The target is an HTH gntR-type domain-containing protein from an unclassified Luteimonas.

Target sequence: MNADSKRIYMHRTLKRALRAGRYAPGEHLDVAALADEYGVSGVPIRAALQRLLGEGLIEDHHREGMHVPLPDESELRQHYEWMQRLTMMACDMPVRPAAPASSTPAPDSTNTATQTWALFDSIAEAIDLKDMRAAIRLANDRLAPIRHAKLDLLPNAEADLAELCRLWQQRDLASLKAELHVYFERRKVLASRIVTTLRARRTQR

Starting binder sequence: SLKERAQEIFRQMRSLTRRLRSGSVDSDDAMDRLDDLAYRIDRLLMRMPDPEEVKEVDDEFFREYDAFIEALEERERR

Co-folded model of the target and the binder:
């Protein structure tokens, strides 16, 4: 694997790890520790982290290095508002017909965060407008670490997701749009509690 | 299966590389299509729990990626 391939590999691998919740909100992304974890030098790690920073998926804390974002209450509400508007707008767009059931993301009943990511990614993939697809994908990736870290705060999360998935699979876009509005309003109402819990968990680490 | 879906994506990457070499696709368009295929592989990899299977898919992806980059460089020399 040449130098360009290692850089691309590490960027893709670290982004997948963020989506999967391997690193918690607020966690330090230490170059030496990541290099050791993935069996590479620090060079492709630093390059991957710079690209993730440019995409807005991690934060530069200067002397303290790169970190997984931990938004304040206002920032989290804005992230939910943005995703709400993007996904509701997607319901007004021409979208590709539903894929056969065998190509639908398989449910992982123990990880609602991964299934939520897969739902919103499926919506993004169905849109034939490159810029909107990219915006949804970025917003989805930005929320992914938070979804993993807050799994136990939202007792209705599985039911909420099941309803969204059902409406999406049926391409009932009018009902899906209405349900997305409710879904994100609930999360905006809970933003203060979510941030408080995430900050408490960071301190305990 | 997830491996069968990955193999279909790799077939599309090989086809894209051939079209790039032949000139039947614009270089910028070919780069955009490669990015889409890479994203689709990443989505499959998120669903693969077996690290050996992930390694196999990543290894094949980079063989096809390197072939694509070689084709791009050859075309730019023409």
């Amino acid at each position: 694997m040449n130098a360009d391939s290692k850089r691309i590999y590490m960027h893709r691998t670290l982004k997948r790890a963020l989506r999967a919740g391997r690193y918690a909100p607020g966690e330090h992304l230490d170059v030496a520790a990541l290099a050791d974890e993935y069996g590479v030098s620090g060079v492709p790690i630093r390059a991957a982290l710079q690209r993730l920073l440019g995409e807005g998926l991690i934060e530069d804390h200067h002397r303290e290095g790169m970190h997984v974002p931990l938004p304040d209450e206002s920032e989290l509400r804005q992230h939910y508002e943005w995703m709400q508007r993007l996904t509701m707008m997607a319901c007004d767009m021409p979208v590709r017909p539903a894929a056969p059931a065998s190509s639908t993301p398989a449910p992982d009943s123990t990880n609602t965060a991964t299934q939520t990511w897969a739902l919103f990614d499926s919506i993004a993939e169905a849109i034939d407008l490159k810029d909107m697809r990219a915006a949804i994908r970025l917003a989805n990736d930005r929320l992914a670490p938070i979804r993993h870290a807050k799994l136990d705060l939202l007792p209705n999360a599985e039911a909420d997701l099941a309803e969204l998935c059902r409406l999406w699979q049926q391409r009932d876009l009018a009902s899906l749009k209405a349900e997305l509005h409710v879904y994100f309003e609930r999360r905006k109402v809970l933003a203060s509690r979510i941030v408080t819990t995430l900050r408490a968990r960071r301190t305990q680490r | 299966s997830l491996k069968e879906r990955a193999q279909e994506i790799f077939r599309q990457m090989r086809s894209l590389t051939r079209r790039l070499r032949s000139g039947s696709v614009d270089s910028d368009d070919a780069m955009d299509r490669l990015d889409d295929l890479a994203y689709r592989i990443d989505r499959l990899l998120m669903r693969m729990p077996d690290p050996e299977e992930v390694k196999e898919v990543d290894d094949e992806f980079f063989r096809e990626y390197d072939a694509f980059i070689e084709a791009l460089e050859e075309r730019e020399r023409r």

All structures here are generated by a model, and every effect on binding is predicted from them, not measured.

## Design 1: p.Arg43Gln

Arg43, in binder helix 2, rests against target Trp117 and forms salt bridges with Asp121 and Glu125. Replacing it with glutamine leaves the ranking essentially unchanged. Gln43 hydrogen bonds to both acidic residues, which suggests that a positive charge is dispensable here. The starting sequence remains the parent, the best design so far.

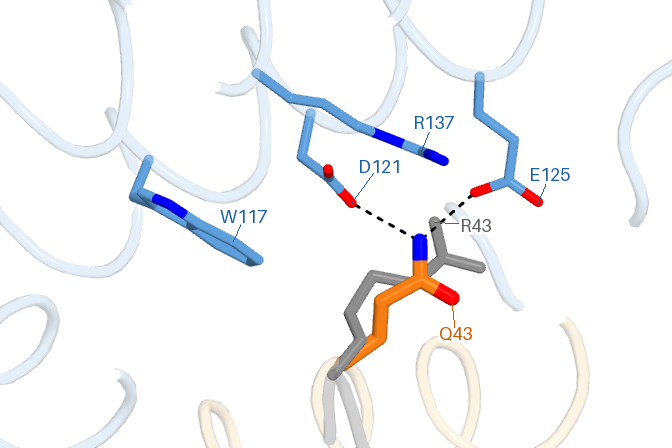
The p.Arg43Gln site, with the old side chain in gray, the new one in orange, and target Trp117, Asp121, Glu125 and Arg137 in blue. Here and below, any dashes link polar atoms that lie close in one sampled model; a bond that most other predictions lack is treated as absent in the text.

## Design 2: p.Arg43Lys

The same arginine, paired with target Asp121 and Glu125, now becomes lysine. The calculation shows no real preference, and the parent is kept. Lys43 preserves both salt bridges and the contact with target Trp117, so it appears to do the same job.

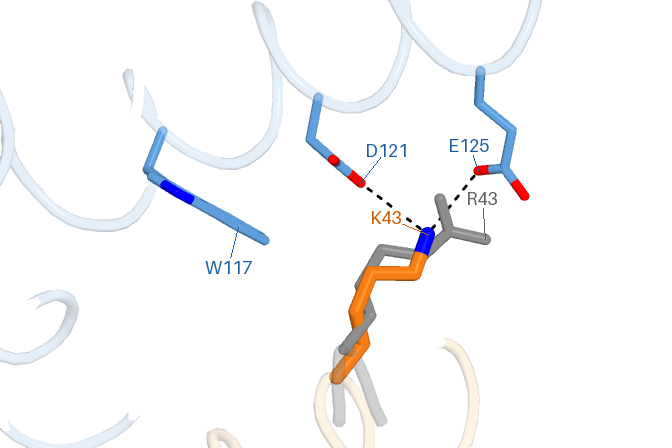
The p.Arg43Lys mutation beside target Trp117, Asp121 and Glu125.

## Design 3: p.Phe62Tyr

Tyrosine adds a hydroxyl to Phe62, which projects from binder helix 3 onto target Met1, Ser5, Ile8 and Tyr9. The design ranks about level with the parent and is not adopted. Tyr62 leaves Ser5 and hydrogen bonds to target Arg12 and the Tyr9 backbone, while binder Tyr39 gains a bond to target Arg137. These bonds may only repay the cost of removing water from the polar groups.

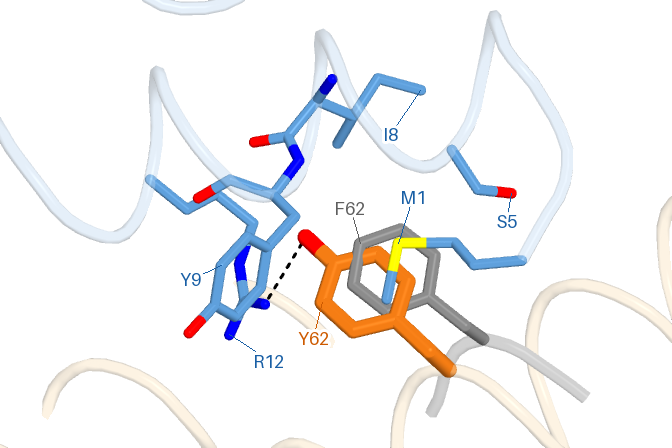
Target Met1, Ser5, Ile8, Tyr9 and Arg12 around p.Phe62Tyr.

## Design 4: p.Asp58Gln

Asp58, in binder helix 3, touches target Tyr9 and forms salt bridges with Arg12 and Arg16. Glutamine in its place is predicted to impair binding severely. The model finds no reliable binding arrangement, plausibly because a neutral amide cannot balance two neighboring arginines as a carboxylate does.

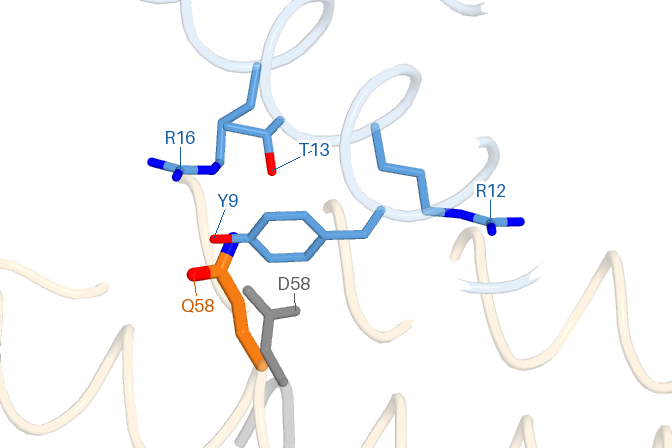
The p.Asp58Gln mutation with target Tyr9, Arg12, Thr13 and Arg16.

## Design 5: p.Tyr39Asn, p.Leu45Tyr, p.Phe61Tyr, p.Asp66His

In binder helix 2, Tyr39 contacts target Asp121 and Arg137, and Leu45 contacts target Arg16. In helix 3, Phe61 leans on target Arg12, and Asp66 hydrogen bonds to target Ser5. Mutating all four is strongly disfavored by the calculation. The resulting complex is too uncertain to interpret, and no single mutation can be blamed.

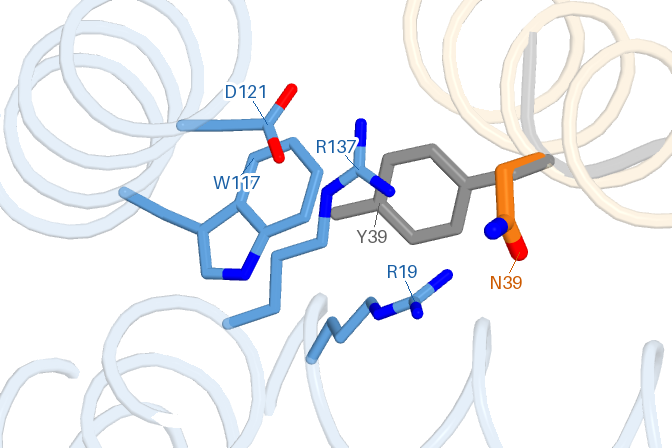
The p.Tyr39Asn mutation, overlaid on the parent's pose, with target Arg19, Trp117, Asp121 and Arg137.

## Design 6: p.Tyr39Arg

Binder Tyr39 lies against target Asp121 and Arg137, hydrogen bonding to the aspartate. With arginine here, the design ranks lower. Its contacts cannot be assigned with confidence, but any attraction to Asp121 may be offset by repulsion from Arg137.

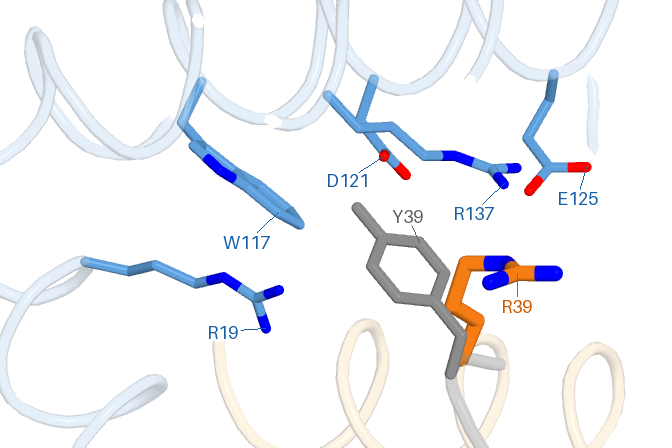
Target Arg19, Trp117, Asp121, Glu125 and Arg137 around p.Tyr39Arg.

## Design 7: p.Arg5Tyr, p.Asp42Glu, p.Leu45Tyr, p.Met46Ile

Arg5, in binder helix 1, only grazes target Ser102 and Ser103. In helix 2, Asp42 pairs with target Arg12 and Arg16, Leu45 touches Arg16, and Met46 lies on target Arg16, Arg19 and Trp117. The combined mutations rank far below the parent. No dependable pose emerges. Reshaping three side chains around Arg16 could spoil the fit, although their effects cannot be separated.

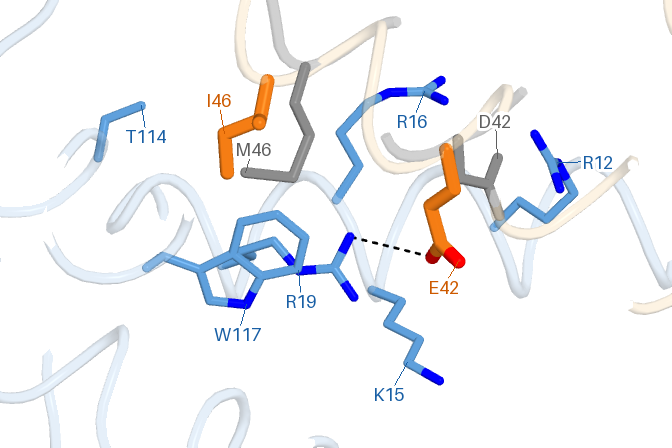
The p.Asp42Glu and p.Met46Ile mutations with target Arg12, Lys15, Arg16, Arg19, Thr114 and Trp117.

## Design 8: p.Tyr39Gln

Glutamine replaces the binder tyrosine that meets target Asp121 and Arg137. This mutation is predicted to impair binding, and the binder's placement becomes uncertain. Glutamine, like arginine, can form hydrogen bonds, so the two results together suggest that the rigid aromatic ring contributes something a flexible chain does not.

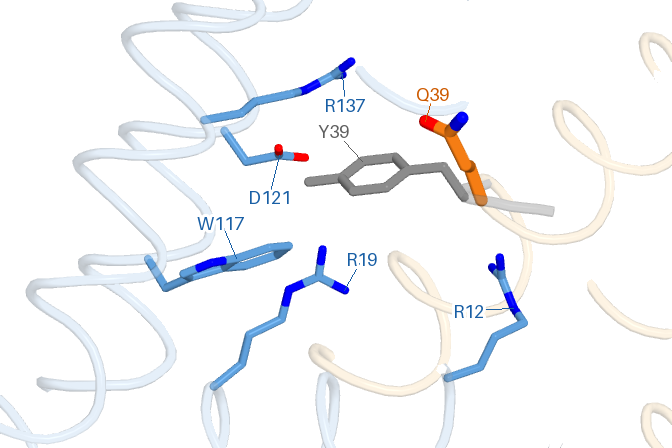
The p.Tyr39Gln mutation beside target Arg12, Arg19, Trp117, Asp121 and Arg137.

## Design 9: p.Asp42Trp, p.Arg47Tyr, p.Asp58Phe, p.Phe61Gln

Binder Asp42 and Asp58 both form salt bridges with target Arg12 and Arg16. Binder Phe61 also touches Arg12, while Arg47 brushes target Pro105 and Ala106. Predicted binding deteriorates sharply when all four change. There is no trustworthy structure to inspect, but exchanging two carboxylates for bulky rings at a basic patch is a likely contributor.

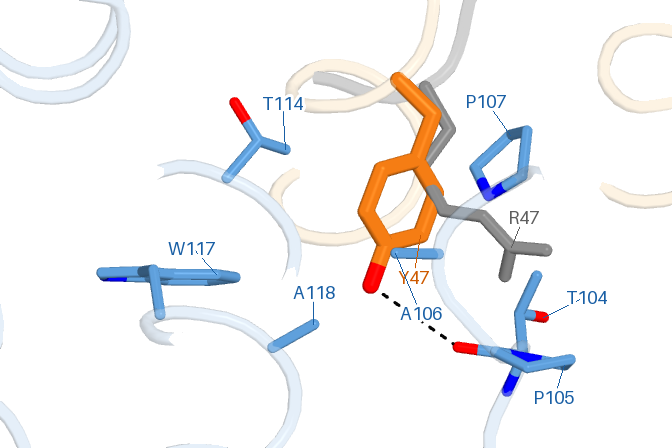
Target Thr104, Pro105, Ala106, Pro107, Thr114, Trp117 and Ala118 around p.Arg47Tyr.

## Design 10: p.Arg47Leu

Arg47, in binder helix 2, makes only glancing contact with the target loop at Pro105 and Ala106. Leucine here is predicted to improve binding greatly, and this design becomes the parent.

Leu47 settles against target Ala106 and Pro107, nonpolar residues that probably suit a compact hydrocarbon better than a long, charged chain. Binder Arg5 and Arg43 also gain hydrogen bonds to target Thr104 in the same loop. Engaging this loop seems to outweigh two losses: binder Arg43 no longer pairs with target Glu125, and Asp42 no longer packs against target Arg16.

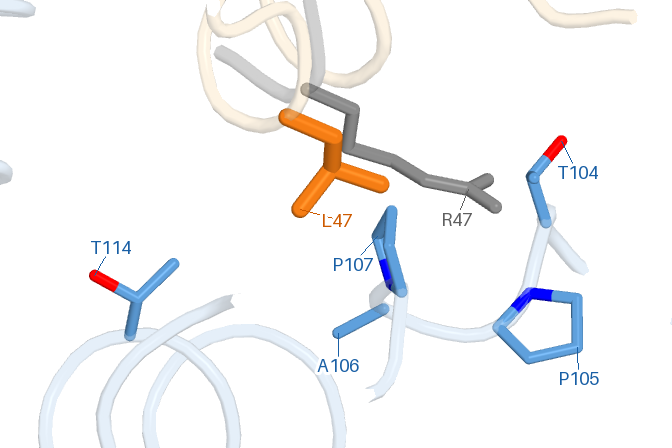
The p.Arg47Leu mutation with target Thr104, Pro105, Ala106, Pro107 and Thr114.

## Design 11: p.Tyr39His, p.Arg43Phe, p.Met46Phe, p.Asp58Glu

In the new parent, Tyr39 meets target Asp121 and Arg137, and Arg43 reaches target Thr104, Trp117, Ala118, Asp121 and Ser122. Binder Met46 covers target Arg16, Arg19 and Trp117, while Asp58 bridges target Arg12 and Arg16. The calculation favors the four mutations together, and all are carried forward.

His39 hydrogen bonds to both Asp121 and Arg137, and Glu58 retains the salt bridges. Phe43 lies on target Trp117, Ala118 and Asp121, and Phe46 on target Arg19, Ala20, Thr114 and Trp117. Binder Asp42 shifts a salt bridge from target Arg12 to Arg19 and regains its packing on Arg16, while binder Asp32 pairs with target Lys130. Aromatic packing around Trp117 may explain the gain, but no mutation is tested alone.

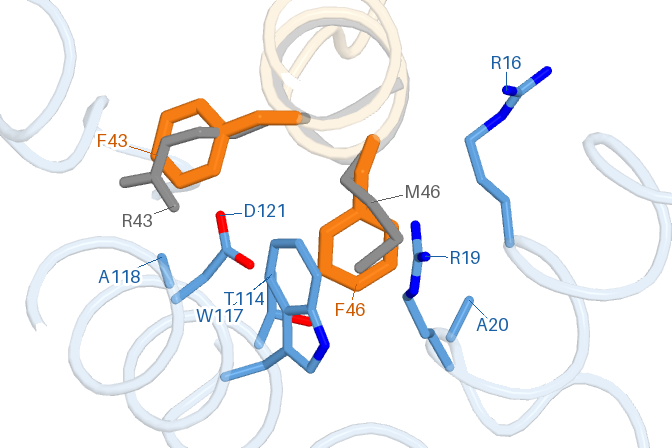
The p.Arg43Phe and p.Met46Phe mutations with target Arg16, Arg19, Ala20, Thr114, Trp117, Ala118 and Asp121.

## Design 12: p.His39Asp

Aspartate replaces binder His39, the hydrogen-bonding partner of target Asp121 and Arg137. The design ranks much lower, with no convincing docked arrangement. Repulsion from Asp121 probably compounds the loss of the ring, which the arginine and glutamine variants also lack.

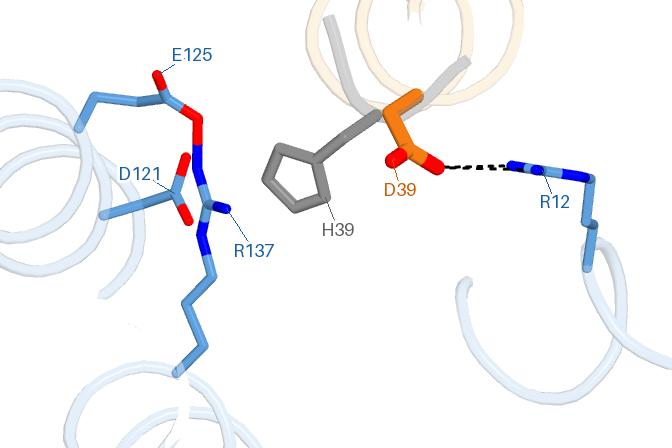
Target Arg12, Asp121, Glu125 and Arg137 around p.His39Asp.

## Design 13: p.Leu2Glu

Leu2, in binder helix 1, has no persistent contact with the target. Changing it to glutamate is predicted to be neutral, and the parent stands. Glu2 finds no lasting partner either, presumably explaining why the added charge matters little.

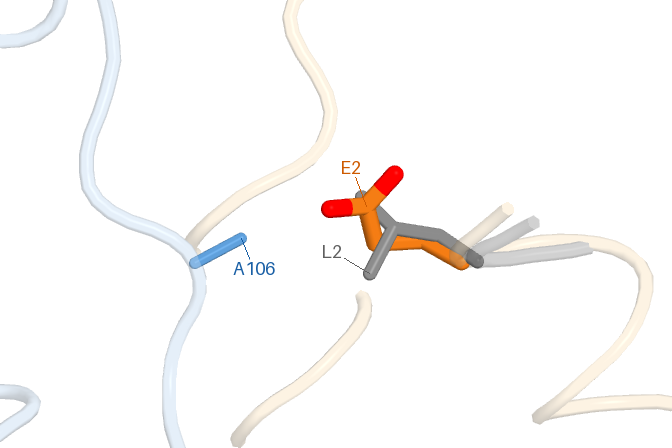
The p.Leu2Glu mutation shown with target Ala106.

## Design 14: p.Asp66Ser

Asp66, in binder helix 3, hydrogen bonds to target Ser5. Serine at this position is heavily disfavored. Ser66 scarcely reaches Ser5, although binder Asp42 recovers its salt bridge to target Arg12. The carboxylate's greater reach and strength as an acceptor may matter, but one lost bond does not fully explain so large an effect.

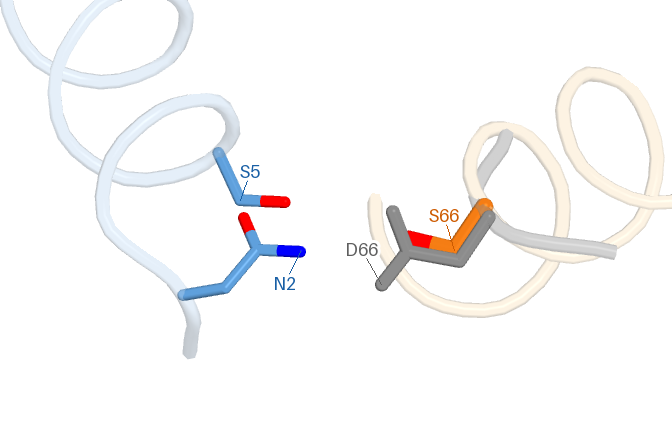
The p.Asp66Ser mutation beside target Asn2 and Ser5.

## Design 15: p.Leu45His, p.Glu58Ala, p.Phe61Trp, p.Phe62Leu

These binder positions all face the target's N-terminal region: Leu45 touches Arg16, Glu58 pairs with Arg12 and Arg16, Phe61 touches Arg12, and Phe62 covers Met1, Ser5, Ile8 and Tyr9. The mutant falls far down the ranking and cannot be placed reliably. Losing the charge at position 58 is a plausible cause, given Design 4, though the other mutations may contribute.

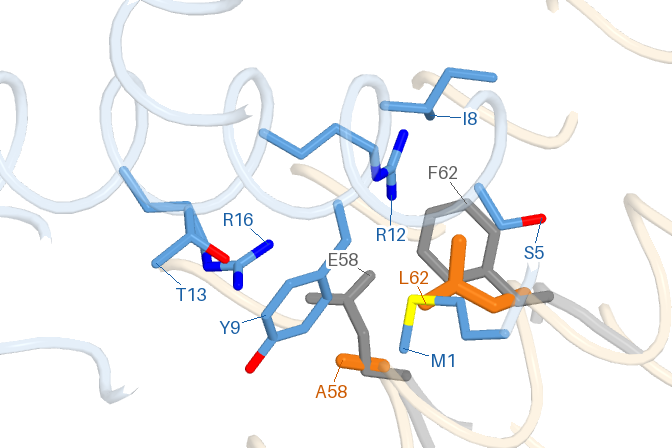
The p.Phe62Leu and p.Glu58Ala mutations with target Met1, Ser5, Ile8, Tyr9, Arg12, Thr13 and Arg16.

## Design 16: p.Leu45Ala

Binder Leu45, which leans on target Arg16, is trimmed to alanine. The design ranks higher and becomes the parent. Ala45 still touches Arg16, and binder Glu58 now packs against that arginine as well as pairing with it. The smaller side chain may leave room for the charged pair to fit more closely.

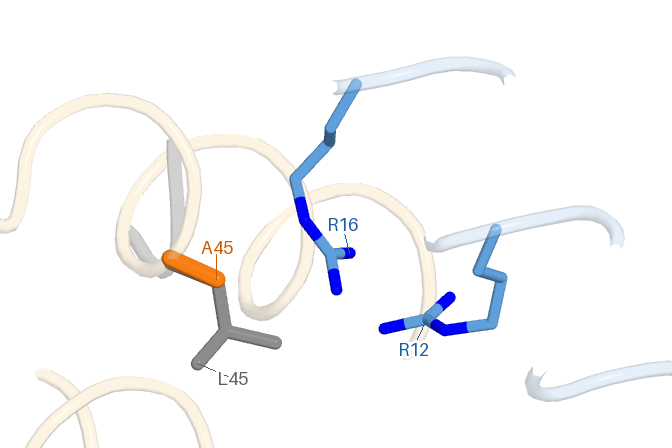
Target Arg12 and Arg16 beside p.Leu45Ala.

## Design 17: p.Arg40Lys, p.Phe43Trp, p.Ala45Arg, p.Phe61Ala

Arg40, in binder helix 2, pairs with target Glu125 but lies near the like charge of target Arg96. Binder Phe43 contacts target Trp117, Ala118 and Asp121, while Ala45 and Phe61 touch target Arg16 and Arg12, respectively. Together, the mutations are predicted to weaken binding greatly. The pose is unresolved, so crowding and repulsion between binder Arg45 and target Arg16 offer only one possible explanation.

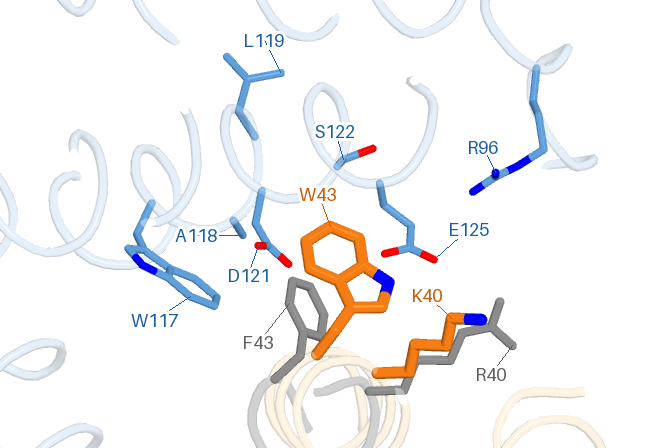
The p.Phe43Trp and p.Arg40Lys mutations with target Arg96, Trp117, Ala118, Leu119, Asp121, Ser122 and Glu125.

## Design 18: p.Glu58Ala

Binder Glu58 rests on target Tyr9 and Arg16 and forms salt bridges with Arg12 and Arg16. The calculation strongly disfavors alanine here. Ala58 keeps only the Tyr9 contact. Since glutamine also fares poorly, whereas aspartate and glutamate both support the modelled interface, negative charge appears to be the requirement.

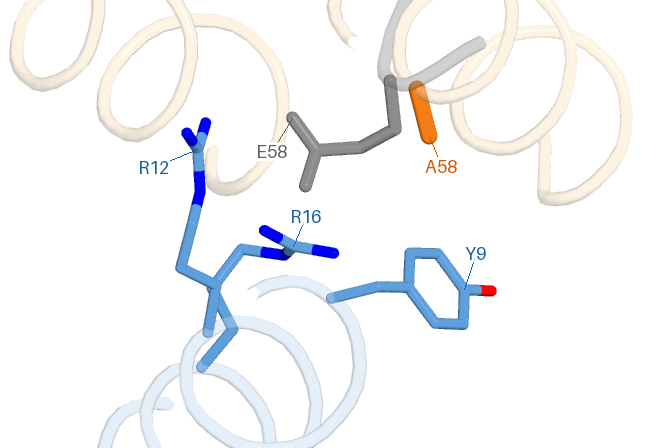
The p.Glu58Ala mutation with target Tyr9, Arg12 and Arg16.

## What the predictions favor

Design 16 is the best overall and ranks far above the starting binder. It carries p.Tyr39His, p.Arg43Phe, p.Leu45Ala, p.Met46Phe, p.Arg47Leu and p.Asp58Glu.

Final binder sequence: SLKERAQEIFRQMRSLTRRLRSGSVDSDDAMDRLDDLAHRIDFLAFLMPDPEEVKEVEDEFFREYDAFIEALEERERR

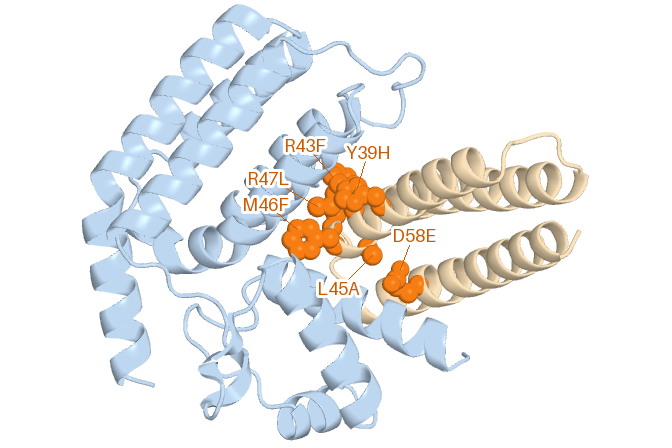
The final complex, with the target in pale blue, the binder in pale orange, and side chains that differ from the start as orange spheres.

Binder helices 2 and 3 carry most of the modelled interface. Against the target's arginine-rich helix, the predictions favor a carboxylate at binder position 58 for Arg12 and Arg16, a small residue at 45, and aspartate at 66 for target Ser5. Binder Asp42 and Phe61 also contact this helix, though neither is tested alone, and position 62 accepts phenylalanine or tyrosine.

Elsewhere, the predictions favor nonpolar leucine at 47 against target Ala106 and Pro107, and a hydrogen-bonding ring at 39 beside target Asp121 and Arg137. Phenylalanines at 43 and 46, flanking target Trp117, are favored as part of a combination. The changes to avoid are neutralizing position 58, shortening Asp66 to serine, and replacing the ring at 39 with a charged or flexible side chain.